Scientist: One helical isoleucine stands out on our target, the glyoxalase/fosfomycin resistance/dioxygenase domain-containing protein from Brevibacterium casei: the nanobody meets both its backbone and its side chain.

The target is MPVSPHVFISGGQCAAAFERYRDILGGDLTIALAKDAPPEARMPGAPEDSVMHAELDLGDSRIMGADDPTGTGDAMTGVALFYAAPDPEVAKRIFDVLAEGGEVQMPFAPTFWSAGFGACIDQFGVPWMIDTTQEPAPQ

The starting binder is EVQLVESGGGLVQAGGSLGLSCSASGLTSSLLETGWYRQAPGKQREFVARISLAESTKYADTVKGRFTISRDNAKNTVYLQMNSLKPEDTAVYYCSSLSSYGRRYWGQGTLVTVSS

Predicted structure:
Amino acid sequence: MPVSPHVFISGGQCAAAFERYRDILGGDLTIALAKDAPPEARMPGAPEDSVMHAELDLGDSRIMGADDPTGTGDAMTGVALFYAAPDPEVAKRIFDVLAEGGEVQMPFAPTFWSAGFGACIDQFGVPWMIDTTQEPAPQ
Amino acid sequence: EVQLVESGGGLVQAGGSLGLSCSASGLTSSLLETGWYRQAPGKQREFVARISLAESTKYADTVKGRFTISRDNAKNTVYLQMNSLKPEDTAVYYCSSLSSYGRRYWGQGTLVTVSS
């Protein structure tokens, strides 16, 4: 298996986040709740419906996550989930949907190395970079 | 207000083909996942196919290899190409779509009848 990103989602929103990622990207979503884990594997005081593990299997890759067990809500910095679509119009729509309720860091646009690239932090605090595999037009 | 309208239903002989479309209007946000469901008389509604915003597809085992879902985001339309139709494919076909703000919409349905 390749290296897979694992994110911690604040505010008990991991299930909502991963359901949204599945509806945007596709794939097969698996969620394991605290109430379904052995007692020794649970964090003391964790809500029964907290997500101990979420996994979105995209075929060639996967994204993993859990509800933040610490409750600190620390920002994710210096990292991003990267996704590239073949068509810049599809990539733009994915970017716009991920950015809804979040923060645009770099507006989606052609660059010298990409037919369309953008960066955002989504409504769940997850940083994304959305790219296009179609080559940019010659400058 | 978002409205989904199915079209392309009708009567077809077994072994034939039929193309359905689902057109969305009144959009104020992107549609994420869009899918087709079907309901035969006296049966529960069942999943047929779905396509994500990224155009990833999933099919029910009963239609895999015979049906193809696709989308045209510029036209806000999702298509279901149905080939090698069987009498057991007879049903009312509904499209359903999820908006980016989390509300699910349903069309009124289009009847497909496959005669033996």

Colleague: That is target I24, numbering each chain sequentially. Binder S52, L53 and A54 hydrogen-bond to its backbone, while binder L32 and L53 rest against it. Every structure here is modelled, and every verdict on binding is a prediction from those models, not a measurement.

Scientist: The first candidate has L32E, S52T, A54H and S100R. Beyond I24, L32 touches target D23 and V97, A54 touches target L25, and S100 hydrogen-bonds to target R20 and E100. How does binding shift, if at all?

Colleague: The prediction shifts far downward, and no reliable pose emerges. Placing glutamate among hydrophobic residues beside an aspartate may be costly, though no edit is isolated.

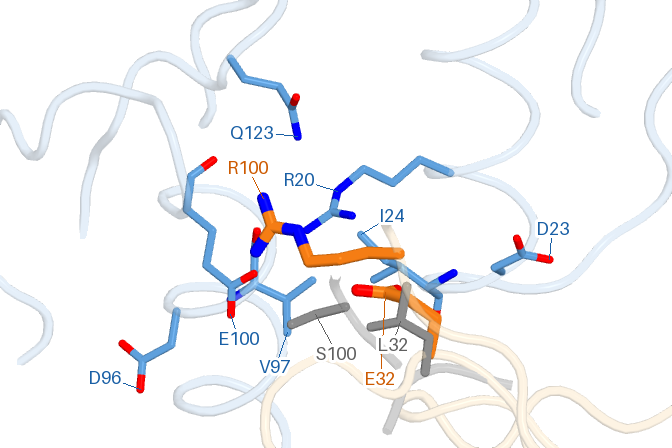
S100R and L32E laid onto the earlier pose, with old side chains gray, new ones orange, and target residues, including R20, D23, I24, V97 and E100, blue. Each close-up shows one of several predicted models, with close polar atoms joined by dashes; the text goes by what most predictions agree on, which may be fewer bonds.

Scientist: Give me a call on S52R with L98N: keep, cut, or indifferent? S52 bonds to the target's I24 backbone, and L98 lies against target D23.

Colleague: Cut; predicted binding worsens greatly. The binder's placement is uncertain, so contacts cannot say which edit hurts.

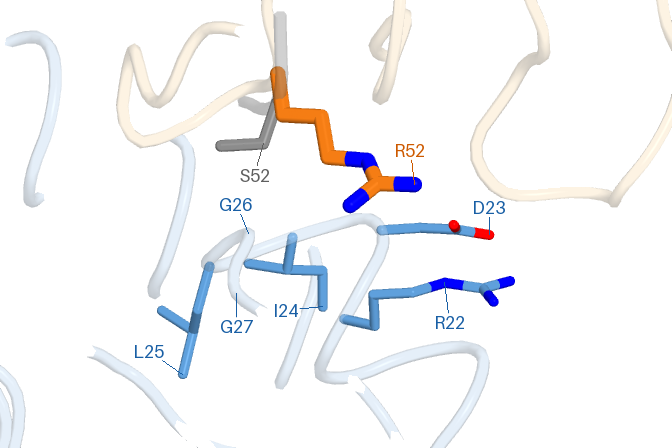
S52R beside target R22 through G27.

Scientist: Estimate whether E33Q, E55G, K58N and S99A together improve, impair, or maintain binding. E33 contacts target D23, E55 grazes target V90, K58 forms a salt bridge with target D28, and S99 has no steady partner.

Colleague: They likely maintain it, so the start remains the working design. Q33 hydrogen-bonds to D23, but N58 only brushes D28, and binder L32 loses target I24. Removing an acid beside D23 may offset the lost salt bridge.

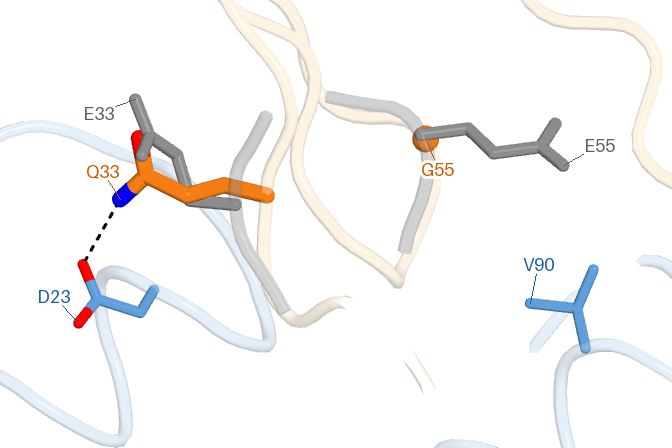
E33Q and E55G with target D23 and V90.

Scientist: Might S100K alone be expected to bind more poorly? The serine bonds to target E100 and, through its backbone, to target R20.

Colleague: Yes, poorer binding is expected, with no dependable pose. Lysine could complement E100, but its length, or its charge near R20, may outweigh that.

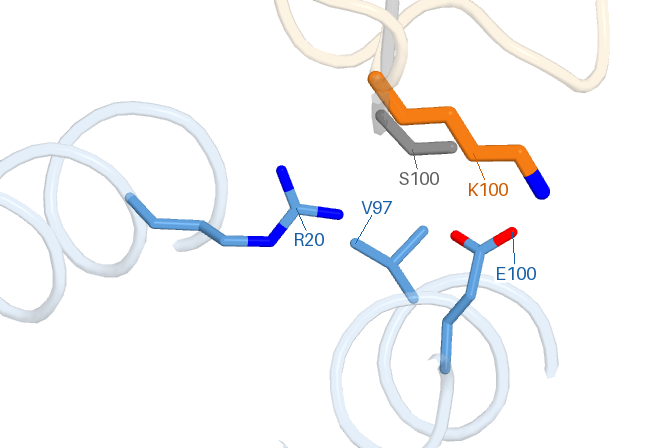
S100K near target R20, V97 and E100.

Scientist: Would L98I, changing the leucine against target D23, likely compromise the binder's hold?

Colleague: Unlikely; the hold is predicted to tighten, and this becomes the working design. I98 scarcely reaches D23, so the contacts don't explain the gain.

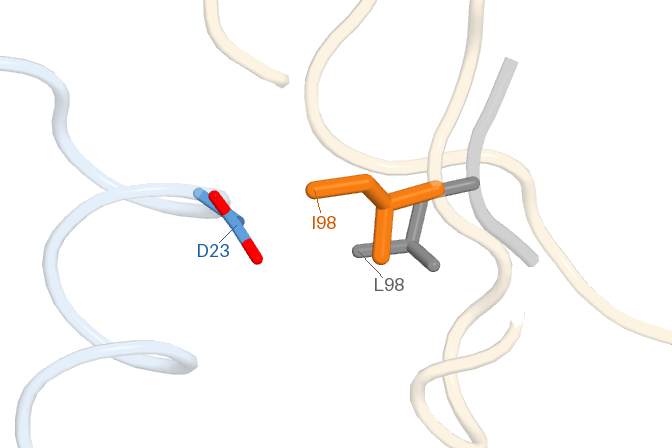
L98I beside target D23.

Scientist: How does binding shift with L31I, E33N, S52F and S56R? L31 has no steady contact, E33 sits against like-charged target D23, S52 bonds to target I24, and S56 skims target L25, G26 and G27.

Colleague: It shifts upward in the prediction, and all four carry forward. I31 still lacks a partner, while N33 bonds to D23's backbone and F52 covers target R22, D23, L25 and G26. R56 bonds to L25's backbone, lies along target G26 and L58, and forms a salt bridge with target D60. Binder N73 gains hydrogen bonds to target R93, though binder L53 loses a backbone bond to D23. Broader packing and better-matched charges probably help as a group.

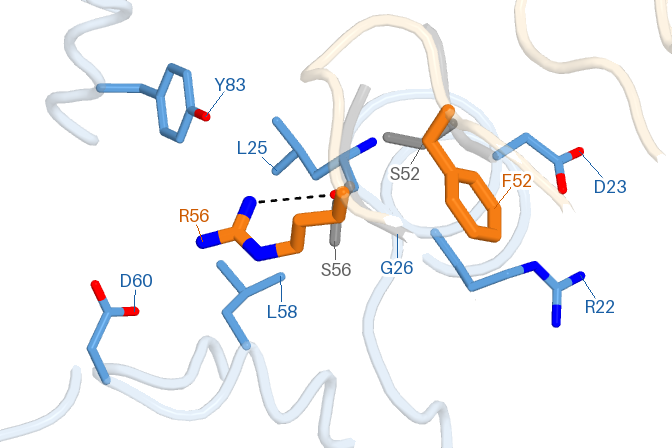
S52F and S56R with target R22, D23, L25, G26, L58 and D60.

Scientist: Keep, cut, or indifferent on L53V? Besides its backbone bond, the leucine nestles among target I24, R93, I94 and V97.

Colleague: Cut; modelled binding worsens. Valine still touches I24 and R93 but loses I94, V97 and the backbone bond, and binder N73 stops bonding to R93. Despite new contacts elsewhere, valine seems too short for this largely hydrophobic pocket.

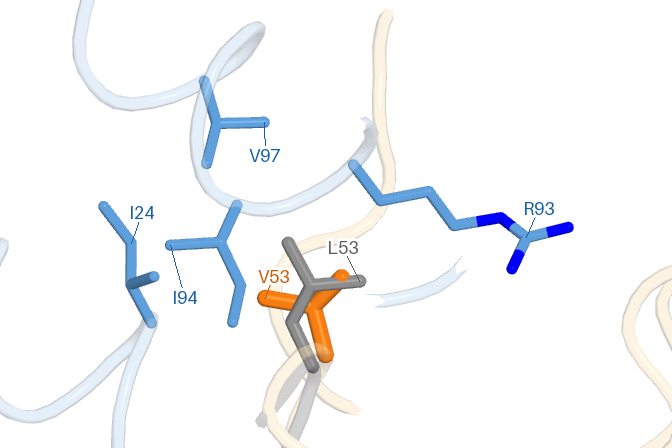
L53V among target I24, R93, I94 and V97.

Scientist: Estimate the effect of L32I with L53Y. Both leucines touch target I24 and V97.

Colleague: They likely impair binding severely, leaving no trustworthy pose. Tyrosine may be too bulky, or isoleucine's branching may fit poorly.

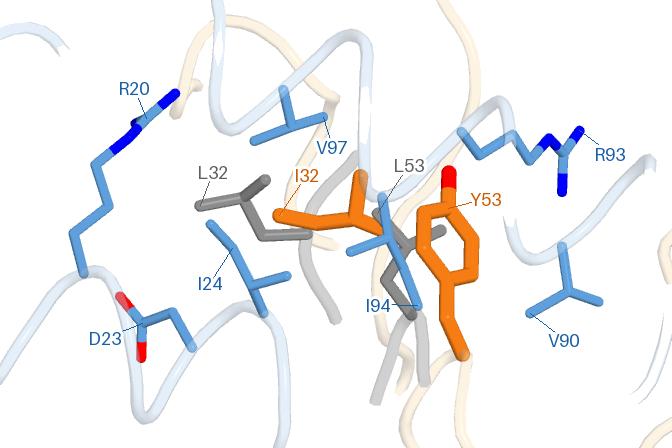
L53Y and L32I near target D23, I24, R93, I94 and V97.

Scientist: I98L reverts the isoleucine that grazes target D23. Might that bind more poorly?

Colleague: No; it is predicted to bind better and joins the working design. Leucine again rests against D23. Since the opposite swap helps in the earlier background, the preference may depend on surrounding residues.

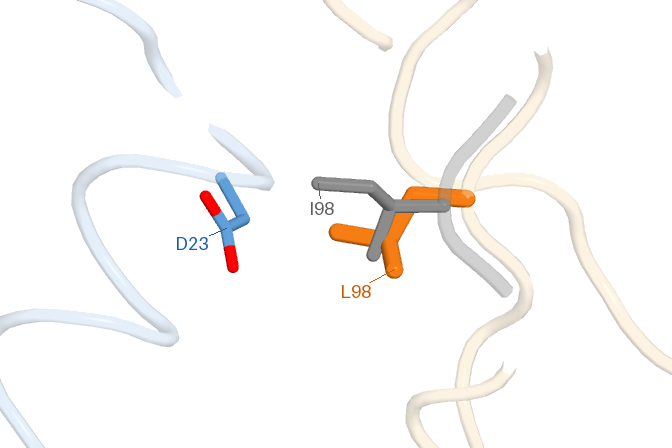
I98L beside target D23.

Scientist: Would N33Q compromise the hold? The asparagine bonds to the backbone of target D23.

Colleague: Yes, a weaker hold is expected. Glutamine bonds to D23's side chain instead, and binder I31 gains a backbone bond to target R93. The shorter amide may simply suit the spacing better.

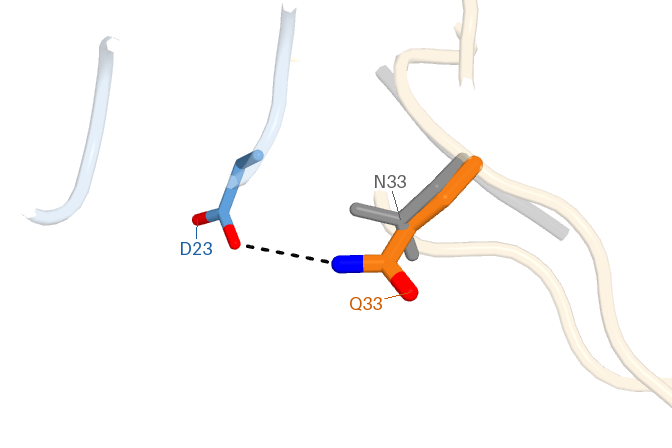
N33Q beside target D23.

Scientist: How does binding shift with R56V? The arginine bonds to the backbones of target L25 and L58, touches target G26 and pairs with target D60.

Colleague: Computed binding shifts downward. Valine keeps only G26, although binder K58 picks up target G27. The likely cost is losing arginine's reach, charge and hydrogen-bond donors.

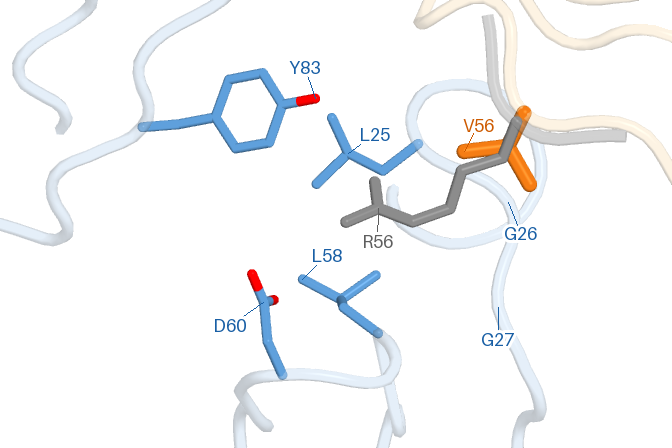
R56V with target L25, G26, G27, L58 and D60.

Scientist: Give me a call on S30K, L53F, R56M and S100R. S30 brushes target V97 and E100, L53 fills the pocket, R56 pairs with target D60, and S100 bonds to target R20 and E100.

Colleague: Cut; predicted binding falls steeply, without a settled pose. Methionine cannot form the salt bridge, and phenylalanine may crowd the pocket, but the causes cannot be separated.

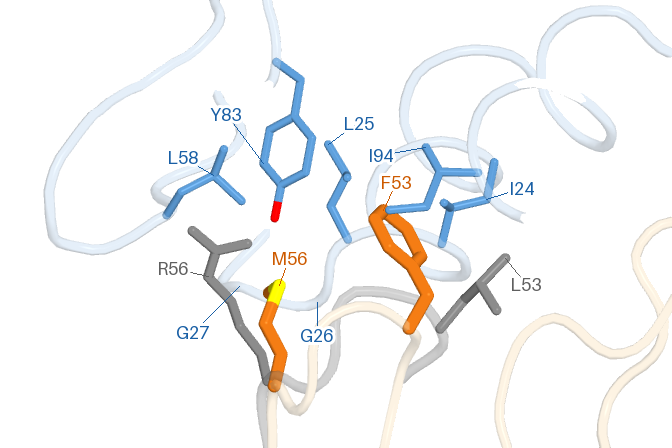
L53F and R56M laid onto the earlier pose, near target I24, L25, G26, L58 and I94.

Scientist: What is your estimate for L32I, F52Y, L53R and L98T? L32, F52 and L98 all touch target D23, and L53 sits between target I24 and R93.

Colleague: They likely impair binding greatly, and the pose is unresolved. Arginine in a hydrophobic pocket beside positive R93 is one plausible cause.

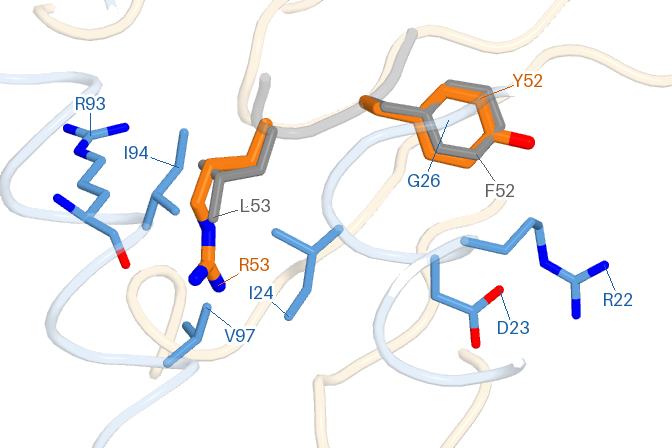
F52Y and L53R laid onto the earlier pose, near target R22, D23, I24, R93 and I94.

Scientist: Might S99A with Y101S bind more poorly? Neither original CDR3 residue steadily contacts the target.

Colleague: No; better binding is expected, and both enter the working design. The new residues make no steady contact either. An effect on loop shape is possible, but the interface offers no explanation.

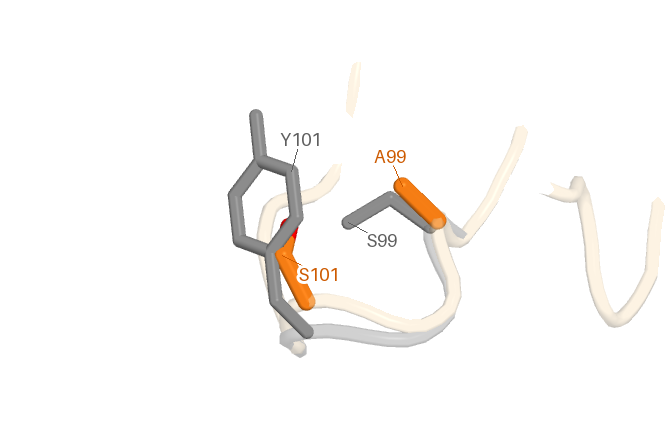
S99A and Y101S, with no target residue close enough to draw.

Scientist: Would L32I with L53Y compromise the hold in this background? Both leucines still meet target I24 and V97.

Colleague: Yes, the predicted hold weakens sharply. I32 keeps target D23 and V97 but loses I24, while Y53 lies against target V90 and R93. Binder A54 also loses its backbone bond to I24, and binder S29 and I31 gain bonds to R93. The pair seems to pull the loops away from I24.

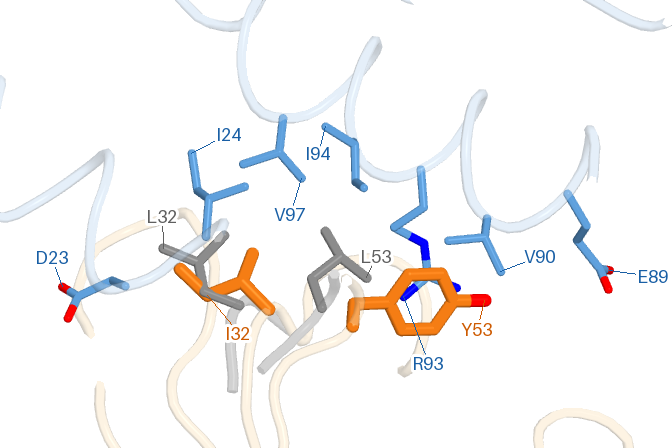
L53Y and L32I with target D23, I24, V90, R93 and V97.

Scientist: How does binding shift with L53T, replacing the leucine among target I24, R93, I94 and V97?

Colleague: Downward, by prediction. Threonine keeps the backbone bond and most neighbours but misses V97, and binder L32 loses I24. A small polar side chain probably underfills the pocket.

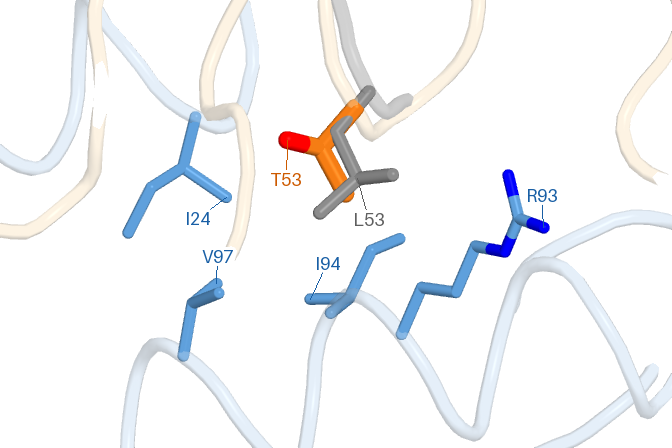
L53T among target I24, R93, I94 and V97.

Scientist: Which design comes out best?

Colleague: The one carrying L31I, E33N, S52F, S56R, S99A and Y101S. It is predicted to bind far better than the start, with a confidently modelled interface.

Its sequence is EVQLVESGGGLVQAGGSLGLSCSASGLTSSILNTGWYRQAPGKQREFVARIFLAERTKYADTVKGRFTISRDNAKNTVYLQMNSLKPEDTAVYYCSSLASSGRRYWGQGTLVTVSS

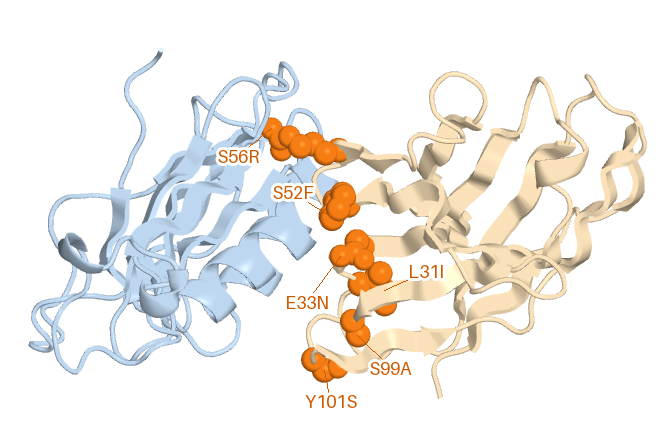
The final complex, with the target pale blue, the binder pale orange and side chains that differ from the start as orange spheres.

Scientist: So what does this target want from a binder?

Colleague: The predictions favor leucines at binder positions 32 and 53 around target I24 and V97, with the backbones of binder 53 and 54 bonded to I24. The case is firmest at 53, since 32 never changes alone. Around that core, they favor a short neutral amide at binder 33 and arginine at 56, reaching target D60 and the nearby backbone. Binder F52 adds broad packing and K58 pairs with target D28, though neither contribution is isolated. Leucine suits binder 98 in this background, and serine suits 100.

They disfavor shrinking binder 53, lengthening the amide at 33, replacing the arginine at 56 and putting a long positive side chain at 100. Aromatic or charged residues at 53 also look risky, though those appear only alongside other edits.